# Nanobody substitutions against the PDZ domain of *E. coli* RseP

The target is the PDZ domain of RseP, the regulator of sigma-E protease from *Escherichia coli*.

Target sequence: VRPVVGEIAANSIAAEAQIAPGTELKAVDGIETPDWDAVRLQLVDKIGDESTTITVAPFGSDQRRDVKLDLRHWAFEPDKEDPVSSLGIRPRGP

Starting nanobody, numbered sequentially along the chain: QVQLQESGGGVVGPGGSLRLACAFSGRNFGFYIMAWFRQTPGEERDFVAAISNDGGDTSYGDFVEGRFTITRDNAKNTVNLQMNFLKPEDTADYYCAAILIYASSPDYHYWGQGTQVTVSS

The predicted pose of the binder on its target:
């Protein structure tokens, strides 16, 4: 399943980066993310970094653009939430 | 980038013991479920054992019959498989594998190159 954003939590890291519902995540720091597991895998590798760059394609567009996420205050417990939800991103469907 | 390296394989007689180790090179070991699989030529990989990211939950393939114990040390980024009462049927290449605790697919993300265990009479 393509990693398309369903919802963005208010006041989240993703909201501050202006990621919108309907956006597809194409890469994390240049590494292609064909599905949500690939997104999660790359995000776990960024825990502890100050920032990461996500390549996105807006809904209905094949134009890619980069957005920078500020990770300096990003923290979560492994057993409480996954890295995608901790950034304020809820995957579209199911 | 995660890399896995197995060690500890070898040749033992029936009833013997071996201790396999898997070294995890990479960040955030505590976010991965770790597992051992085994394979003989021409057959599918068999699940041997898995251990949760914090070490609190383990599972084993039916053929293990209480003979193997999986452990992990998150301070050293290692996983071990203690193998006791080995049988000729346990002869195989043994692989360490890692999957994120968040994965929606059962396919493990990372695999080692394997270590051979041979049990011969």
């Amino acid at each position: 399943v393509r990693p398309v954003v369903g919802e963005i939590a208010a006041n989240s890291i993703a909201a501050e980066a202006q990621i919108a519902p309907g956006t597809e995540l194409k890469a994390v720091d240049g590494i292609e993310t064909p599905d949500w597991d690939a997104v999660r895998l790359q995000l776990v590798d960024k825990i502890g970094d100050e920032s990461t760059t996500i390549t996105v394609a807006p809904f209905g567009s094949d134009q890619r653009r980069d957005v920078k996420l500020d990770l300096r205050h990003w923290a979560f417990e492994p057993d409480k939430e996954d890295p995608v939800s901790s950034l304020g991103i809820r995957p579209r469907g199911p | 980038q995660v890399q896995l390296q197995e060690s500890g394989g070898g040749v033992v007689g029936p009833g013997g013991s071996l201790r396999l180790a898997c070294a995890f090179s990479g960040r955030n070991f505590g976010f991965y479920i770790m597992a051992w699989f085994r394979q003989t030529p021409g057959e599918e990989r068999d699940f041997v054992a898995a251990i949760s990211n914090d070490g609190g939950d383990t599972s084993y393939g039916d053929f293990v019959e209480g003979r193997f114990t999986i452990t992990r040390d998150n301070a050293k980024n290692t996983v071990n498989l203690q193998m006791n009462f080995l049988k000729p049927e346990d002869t195989a290449d043994y692989y360490c594998a890692a999957i994120l605790i968040y994965a929606s697919s059962p396919d493990y993300h990372y695999w080692g190159q394997g270590t051979q265990v041979t049990v011969s009479s």

Everything below, structures and outcomes alike, is computed by a structural model; the effects are likely, but nobody has verified them by measurement.

## 1. L100V, S104E, H109Q

All three substitutions sit in CDR3 of the starting nanobody, which is the first reference. There, L100 packs against the target's R40, L41 and V44. S104 hydrogen-bonds to the target's D37 through both backbone and side chain, and H109 rests on L41.

If L100V, S104E and H109Q are made together, the binder is predicted to bind the target worse, so the reference stays. V100 loses R40 but keeps L41 and V44, and Q109 still touches L41. E104 gains a salt bridge to the target's R40, though its negative charge also sits close to D37. That mixed electrostatic setting may limit what the glutamate brings, but three changes at once can't be separated.

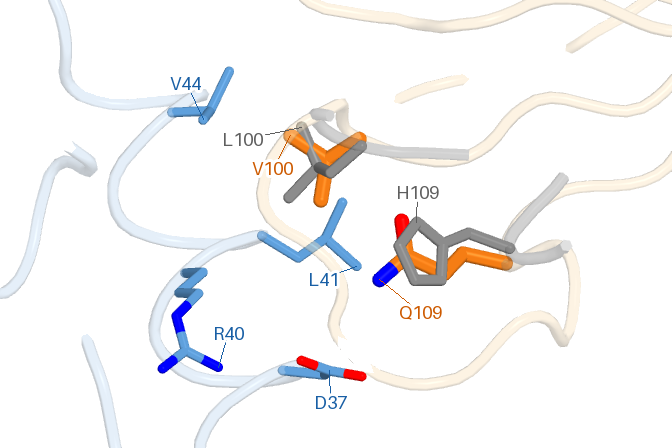
Close-up of L100V and H109Q near target residues D37, R40, L41 and V44, with old side chains gray, new ones orange and the target blue. Here and below, any dashes link polar atoms that lie close in one sampled model; only those that persist from model to model count as bonds in the text.

## 2. L100V, H109Q

This mutant leaves S104 alone and keeps the other two substitutions. The old L100 covers the target's R40, L41 and V44; the old H109 covers L41.

Binding-wise, the L100V/H109Q variant is predicted to be impaired, and the reference is unchanged. V100 again misses R40, while Q109 holds on to L41. Valine is smaller than leucine, which probably leaves this patch less well filled. The result also shows that S104E isn't needed for a loss when these two are present.

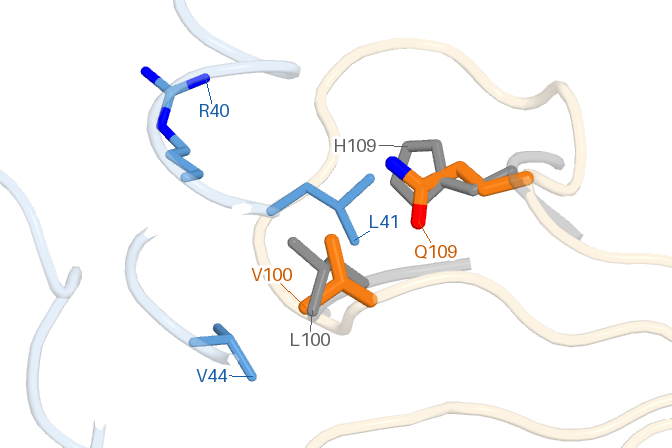
Close-up of L100V and H109Q near target residues R40, L41 and V44.

## 3. L100V, Y102W, H109Q

Now Y102 joins in. This CDR3 tyrosine packs against the target's V44, P78, D82 and P83 and hydrogen-bonds to the backbone of P78. L100 and H109 start from the same contacts as before.

Now, when it comes to L100V, Y102W and H109Q, predicted binding to the target gets worse. The reference stays. W102 keeps all of the tyrosine's contacts and adds F76 plus a hydrogen bond to the backbone of E81, consistent with its larger aromatic side chain. V100, however, keeps only V44, and the binder's F31 loses F76. Whatever the tryptophan offers, it doesn't rescue this combination.

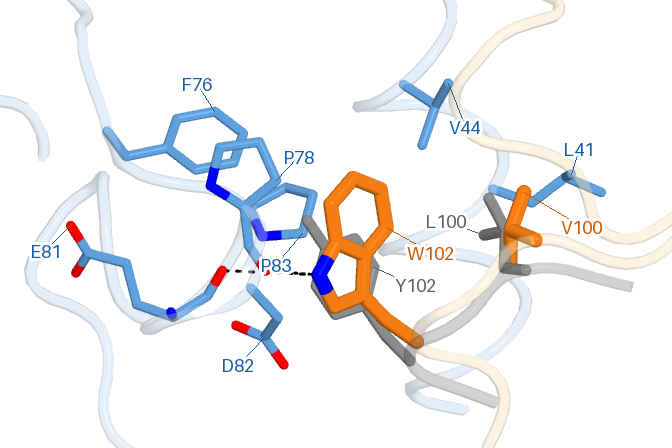
Close-up of Y102W and L100V near target residues L41, V44, F76, P78, E81, D82 and P83.

## 4. I99K, Y102W, S104E

Here L100 is left as leucine. I99, its neighbour in CDR3, has no steady contact with the target. Y102 covers V44, P78, D82 and P83, and S104 bonds to D37.

Evaluated I99K, Y102W and S104E. This binder is predicted to bind about as strongly as the reference, so it isn't carried forward. W102 again reaches the target's F76 and the backbone of E81, and E104 pairs with R40. K99 touches nothing steadily. The new contacts may be offset by others that go, including the one between the binder's F31 and the target's F76.

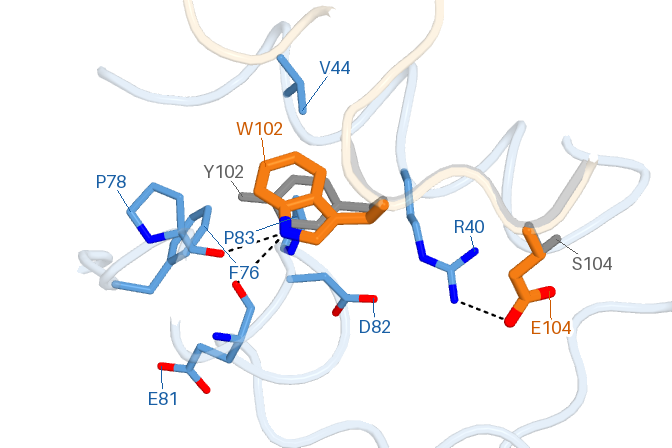
Close-up of Y102W and S104E near target residues R40, V44, F76, P78, E81, D82 and P83.

## 5. L100V, Y102W, S104E

This mutant shares Y102W and S104E with the previous one, but has L100V in place of I99K. In the reference, L100 covers the target's R40, L41 and V44, Y102 sits on the P78 side, and S104 bonds to D37.

If L100V, Y102W and S104E are made, the binder is expected to bind the target worse, and the reference remains. W102 and E104 make the same new contacts as in mutant 4, but V100 keeps only L41. The smaller side chain is a plausible cause, although the absence of I99K could matter too.

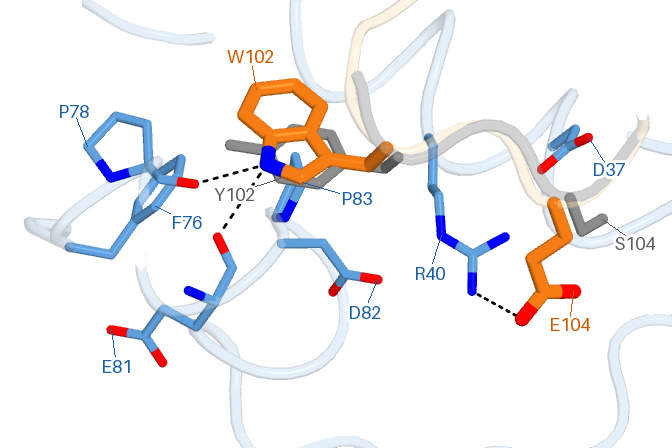
Close-up of Y102W and S104E near target residues D37, R40, F76, P78, E81, D82 and P83.

## 6. L100V, Y102W

This is the same pair without S104E. L100 starts on the target's R40, L41 and V44; Y102 starts on V44, P78, D82 and P83.

Binding-wise, the L100V/Y102W variant is predicted to be impaired, so the reference holds. W102 gains F76 and the backbone of E81 once more, while V100 is left with L41 alone. The binder's Y32 moves its packing from L41 to V44. Reduced filling around position 100 again looks like the likeliest weakness, though L100V hasn't been tested by itself.

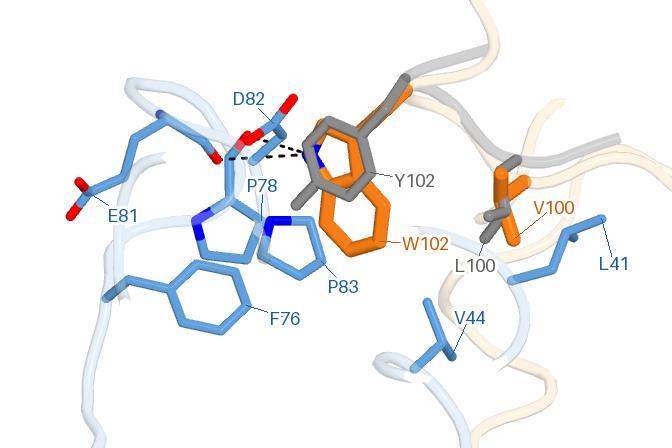
Close-up of Y102W and L100V near target residues L41, V44, F76, P78, E81, D82 and P83.

## 7. I33T, Y102W

L100 is untouched here. I33, in CDR1, has no steady contact with the target, while Y102 has the contacts described above.

Now, when it comes to I33T and Y102W, predicted binding to the target gets better. Both substitutions are carried forward, and this mutant becomes the reference. W102 adds the target's F76 and the backbone of E81, and the binder's S104 picks up a hydrogen bond to R40. The large aromatic side chain probably suits the surface around F76 and P78. T33 touches nothing steadily, so the contacts don't explain its share.

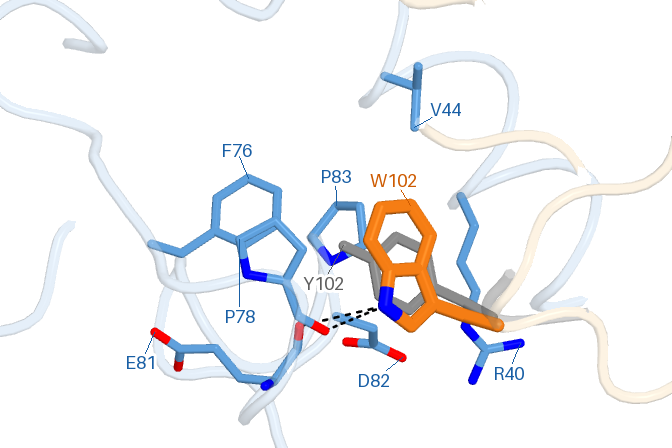
Close-up of Y102W near target residues R40, V44, F76, P78, E81, D82 and P83.

## 8. R27P, A103Y, S104K

R27, in CDR1, hydrogen-bonds to the backbone of the target's D45 and I47 and forms a salt bridge with D49. A103 only grazes D37, and S104 bonds to D37 and R40.

Evaluated R27P, A103Y and S104K. This binder is predicted to bind far more weakly than the reference, which stays. The whole binder settles in a different position: P27 and K104 have no steady contacts, although Y103 now reaches D37 and R40. A positive lysine is probably a poor match for a site beside the target's R40, but the three effects can't be divided.

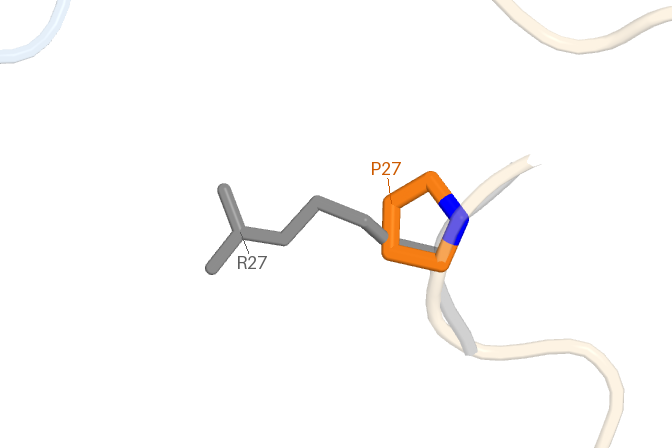
Close-up of R27P, with the old binder laid onto the new pose and no target residue close enough to be drawn.

## 9. S104E, H109Q, Y110L

Back on the reference from mutant 7, S104 bonds to the target's D37 and R40, while H109 and Y110, late in CDR3, both pack against L41.

If S104E, H109Q and Y110L are made, the binder is predicted to bind the target better. All three are carried into the new reference. E104 keeps its backbone bond to D37 and forms a salt bridge with R40, Q109 hydrogen-bonds to the backbone of D37, and L110 stays on L41. The opposite charges of E104 and R40 likely help, despite D37 nearby.

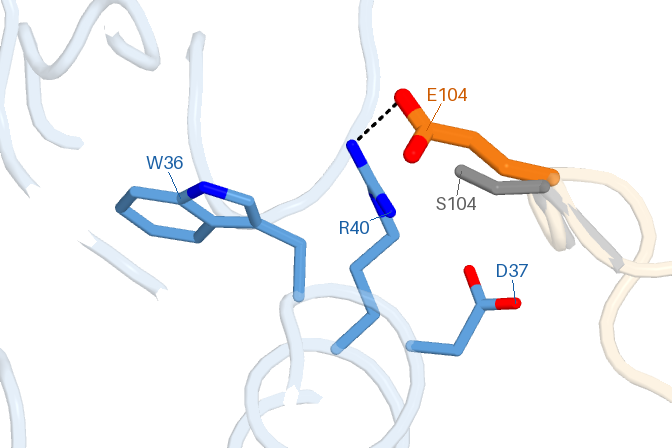
Close-up of S104E near target residues W36, D37 and R40.

## 10. R27N, A103P

R27 still bonds to the backbone of the target's D45 and I47 and pairs with D49; A103 still only grazes D37.

Binding-wise, the R27N/A103P variant is predicted to be severely impaired, and the reference stays. The model can no longer place this binder reliably, so there are no new contacts to interpret. One possibility is that proline, which restricts the backbone, disturbs CDR3 at position 103. R27N could equally be responsible.

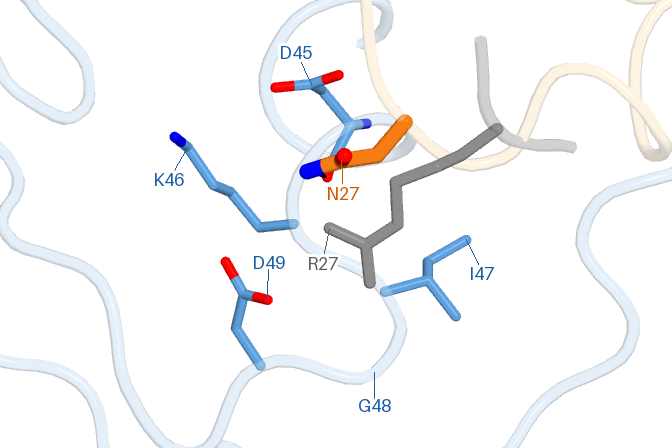
Close-up of R27N near target residues D45, K46, I47, G48 and D49.

## 11. F31K, W102F, S105A

F31, in CDR1, packs against the target's I47 and P78. W102 covers V44, F76, P78, D82 and P83 and bonds to the backbone of P78 and E81. S105 bonds to D37 through its own backbone.

Now, when it comes to F31K, W102F and S105A, predicted binding to the target gets much worse. The reference is kept. Again the model finds no dependable placement, so the new contacts are unknown. Putting a charged lysine against hydrophobic I47 and P78 is a likely contributor, but the other two substitutions can't be cleared.

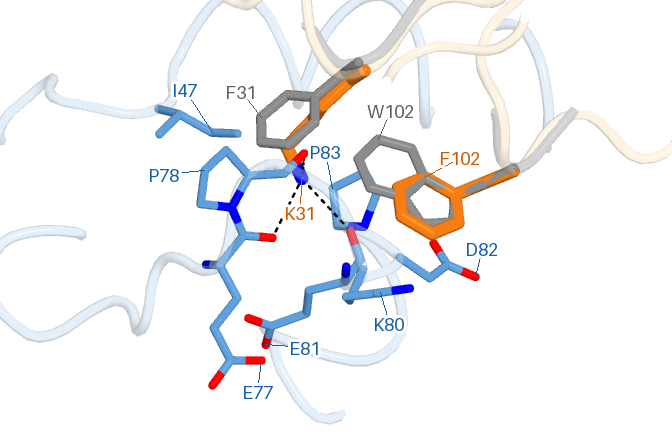
Close-up of W102F and F31K near target residues I47, E77, P78, K80, E81, D82 and P83.

## 12. I99K, L100V

L100V returns, this time with I99K and on the newer reference. I99 has no steady target contact; L100 packs against the target's R40, L41 and V44.

Evaluated I99K and L100V. This binder is predicted to bind more strongly than the reference, and it takes over that role with both substitutions. V100 now keeps R40, L41 and V44, unlike in the earlier mutants, so the smaller side chain seems to be tolerated in this context. K99 still touches nothing steadily, and the contacts don't reveal what it contributes.

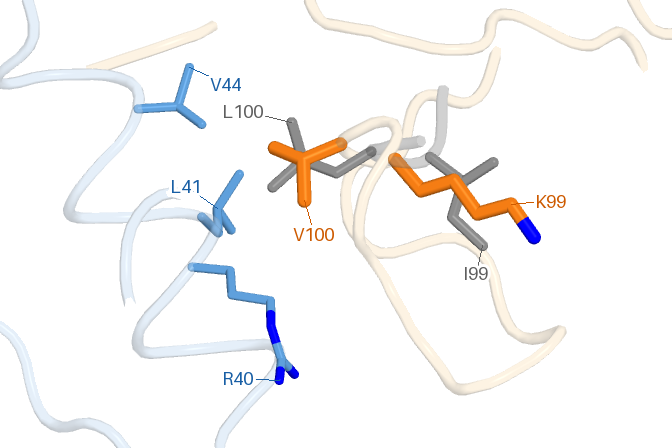
Close-up of L100V and I99K near target residues R40, L41 and V44.

## 13. R27S, N28K, Y32P

All three positions are in CDR1. R27 bonds to the backbone of the target's D45 and I47 and pairs with D49, N28 bonds to the backbone of V44 and I47, and Y32 packs against L41 and V44.

If R27S, N28K and Y32P are made, the binder is predicted to bind the target far worse, so nothing is carried forward. No trustworthy placement emerges. Proline lacks the aromatic ring that covers L41 and V44, which may be part of the problem, but the damage can't be assigned to one substitution.

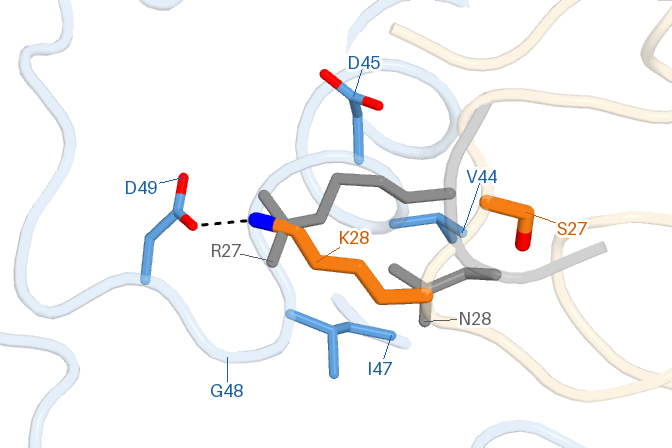
Close-up of N28K and R27S near target residues V44, D45, I47, G48 and D49.

## 14. R27D, E104N

R27 has the same contacts as before. E104 bonds to the target's D37 through its backbone and forms the salt bridge with R40.

Binding-wise, the R27D/E104N variant is predicted to be drastically impaired, and the reference stays. The model gives no reliable placement. D27 would bring a negative charge towards the target's acidic D45 and D49, where repulsion is likely. E104N also removes the charge that pairs with R40, so both may contribute.

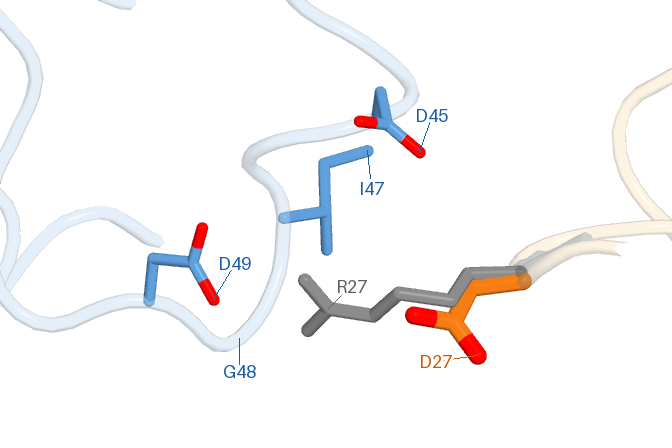
Close-up of R27D, laid onto the earlier design's pose, near target residues D45, I47, G48 and D49.

## 15. R27Q, F31L, Y32F

Another CDR1 trio: R27 has its bonds around the target's D45, I47 and D49, F31 packs against V44, I47 and P78, and Y32 packs against L41 and V44.

Now, when it comes to R27Q, F31L and Y32F, predicted binding to the target gets better. All three are carried into the new reference. Q27 merely brushes D45 and I47, and L31 keeps only P78, so the contacts don't fully explain the gain. F32 still covers L41 and V44, and losing the tyrosine's polar hydroxyl may suit that hydrophobic pair.

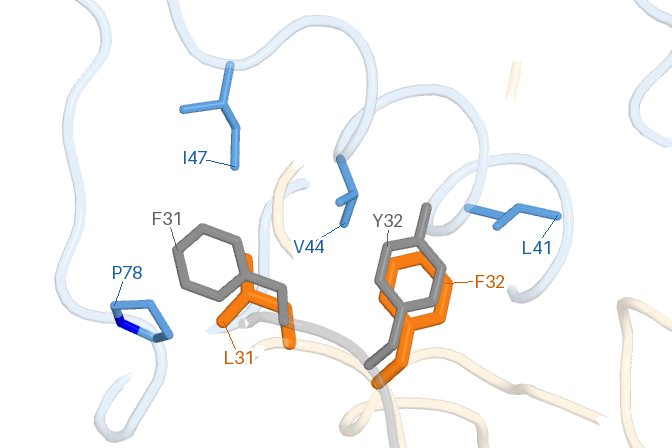
Close-up of F31L and Y32F near target residues L41, V44, I47 and P78.

## 16. L31Y, F32S

L31 packs against the target's P78, and F32 against L41 and V44.

Evaluated L31Y and F32S. This binder is predicted to bind far more weakly than the reference, which is kept. Y31 actually gains V44 and I47 alongside P78, and Q27 now bonds to D45. S32, however, has no steady contact. A small, polar serine probably can't replace the phenylalanine on L41 and V44, though L31Y isn't tested separately.

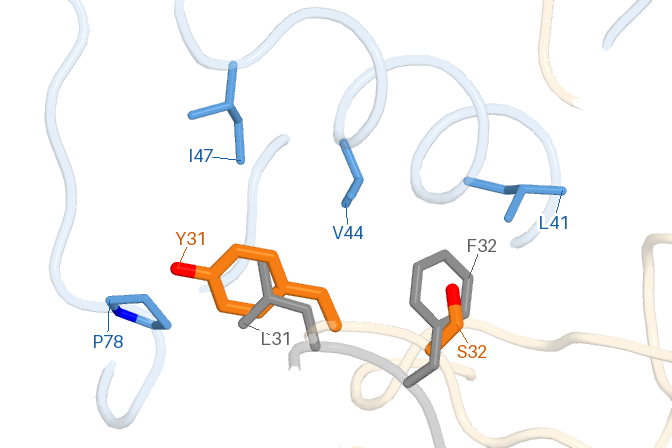
Close-up of L31Y and F32S near target residues L41, V44, I47 and P78.

The best design overall is therefore mutant 15, predicted to bind far better than the starting nanobody.

Final sequence: QVQLQESGGGVVGPGGSLRLACAFSGQNFGLFTMAWFRQTPGEERDFVAAISNDGGDTSYGDFVEGRFTITRDNAKNTVNLQMNFLKPEDTADYYCAAKVIWAESPDYQLWGQGTQVTVSS

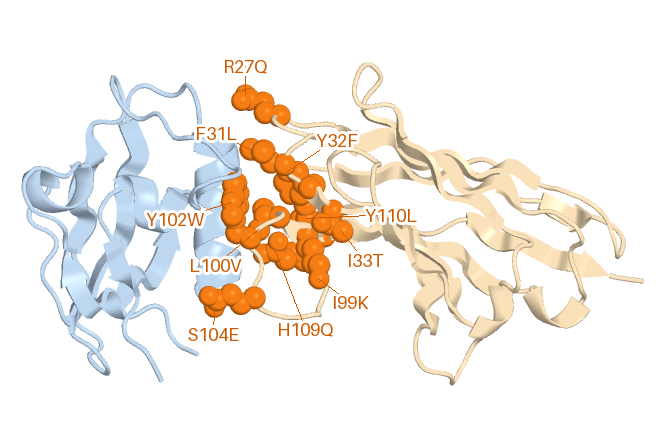
The whole final complex, with the target pale blue, the binder pale orange and the side chains that differ from the start as orange spheres.

## What this target wants from a binder

The predictions favor a hydrophobic CDR1 and CDR3 surface over the target's L41, V44 and P78. Position 32 wants an aromatic side chain, preferably F; both mutants that replace it with P or S fare far worse. Position 31 accepts F or L, while the mutant with K there fails. At 102, W makes the broadest contacts, from V44 to P83, but it doesn't guarantee a gain in every combination.

Position 104 favors E opposite the target's R40; the mutants with K or N there do badly, always alongside other changes. Q at 109 and L at 110 suit the final design. Position 100 depends on context: V accompanies losses early on, then works together with I99K on the later reference.

Position 27 is the least obvious. Q appears in the best design, while P, N, S and D appear only in failures, so the salt bridge to D49 seems dispensable but the replacement matters. Avoid negative charge near D45 and D49, positive charge near R40, and small or polar residues over L41 and V44. Most of these substitutions were tested in groups, so treat each lesson as a lead to check one change at a time.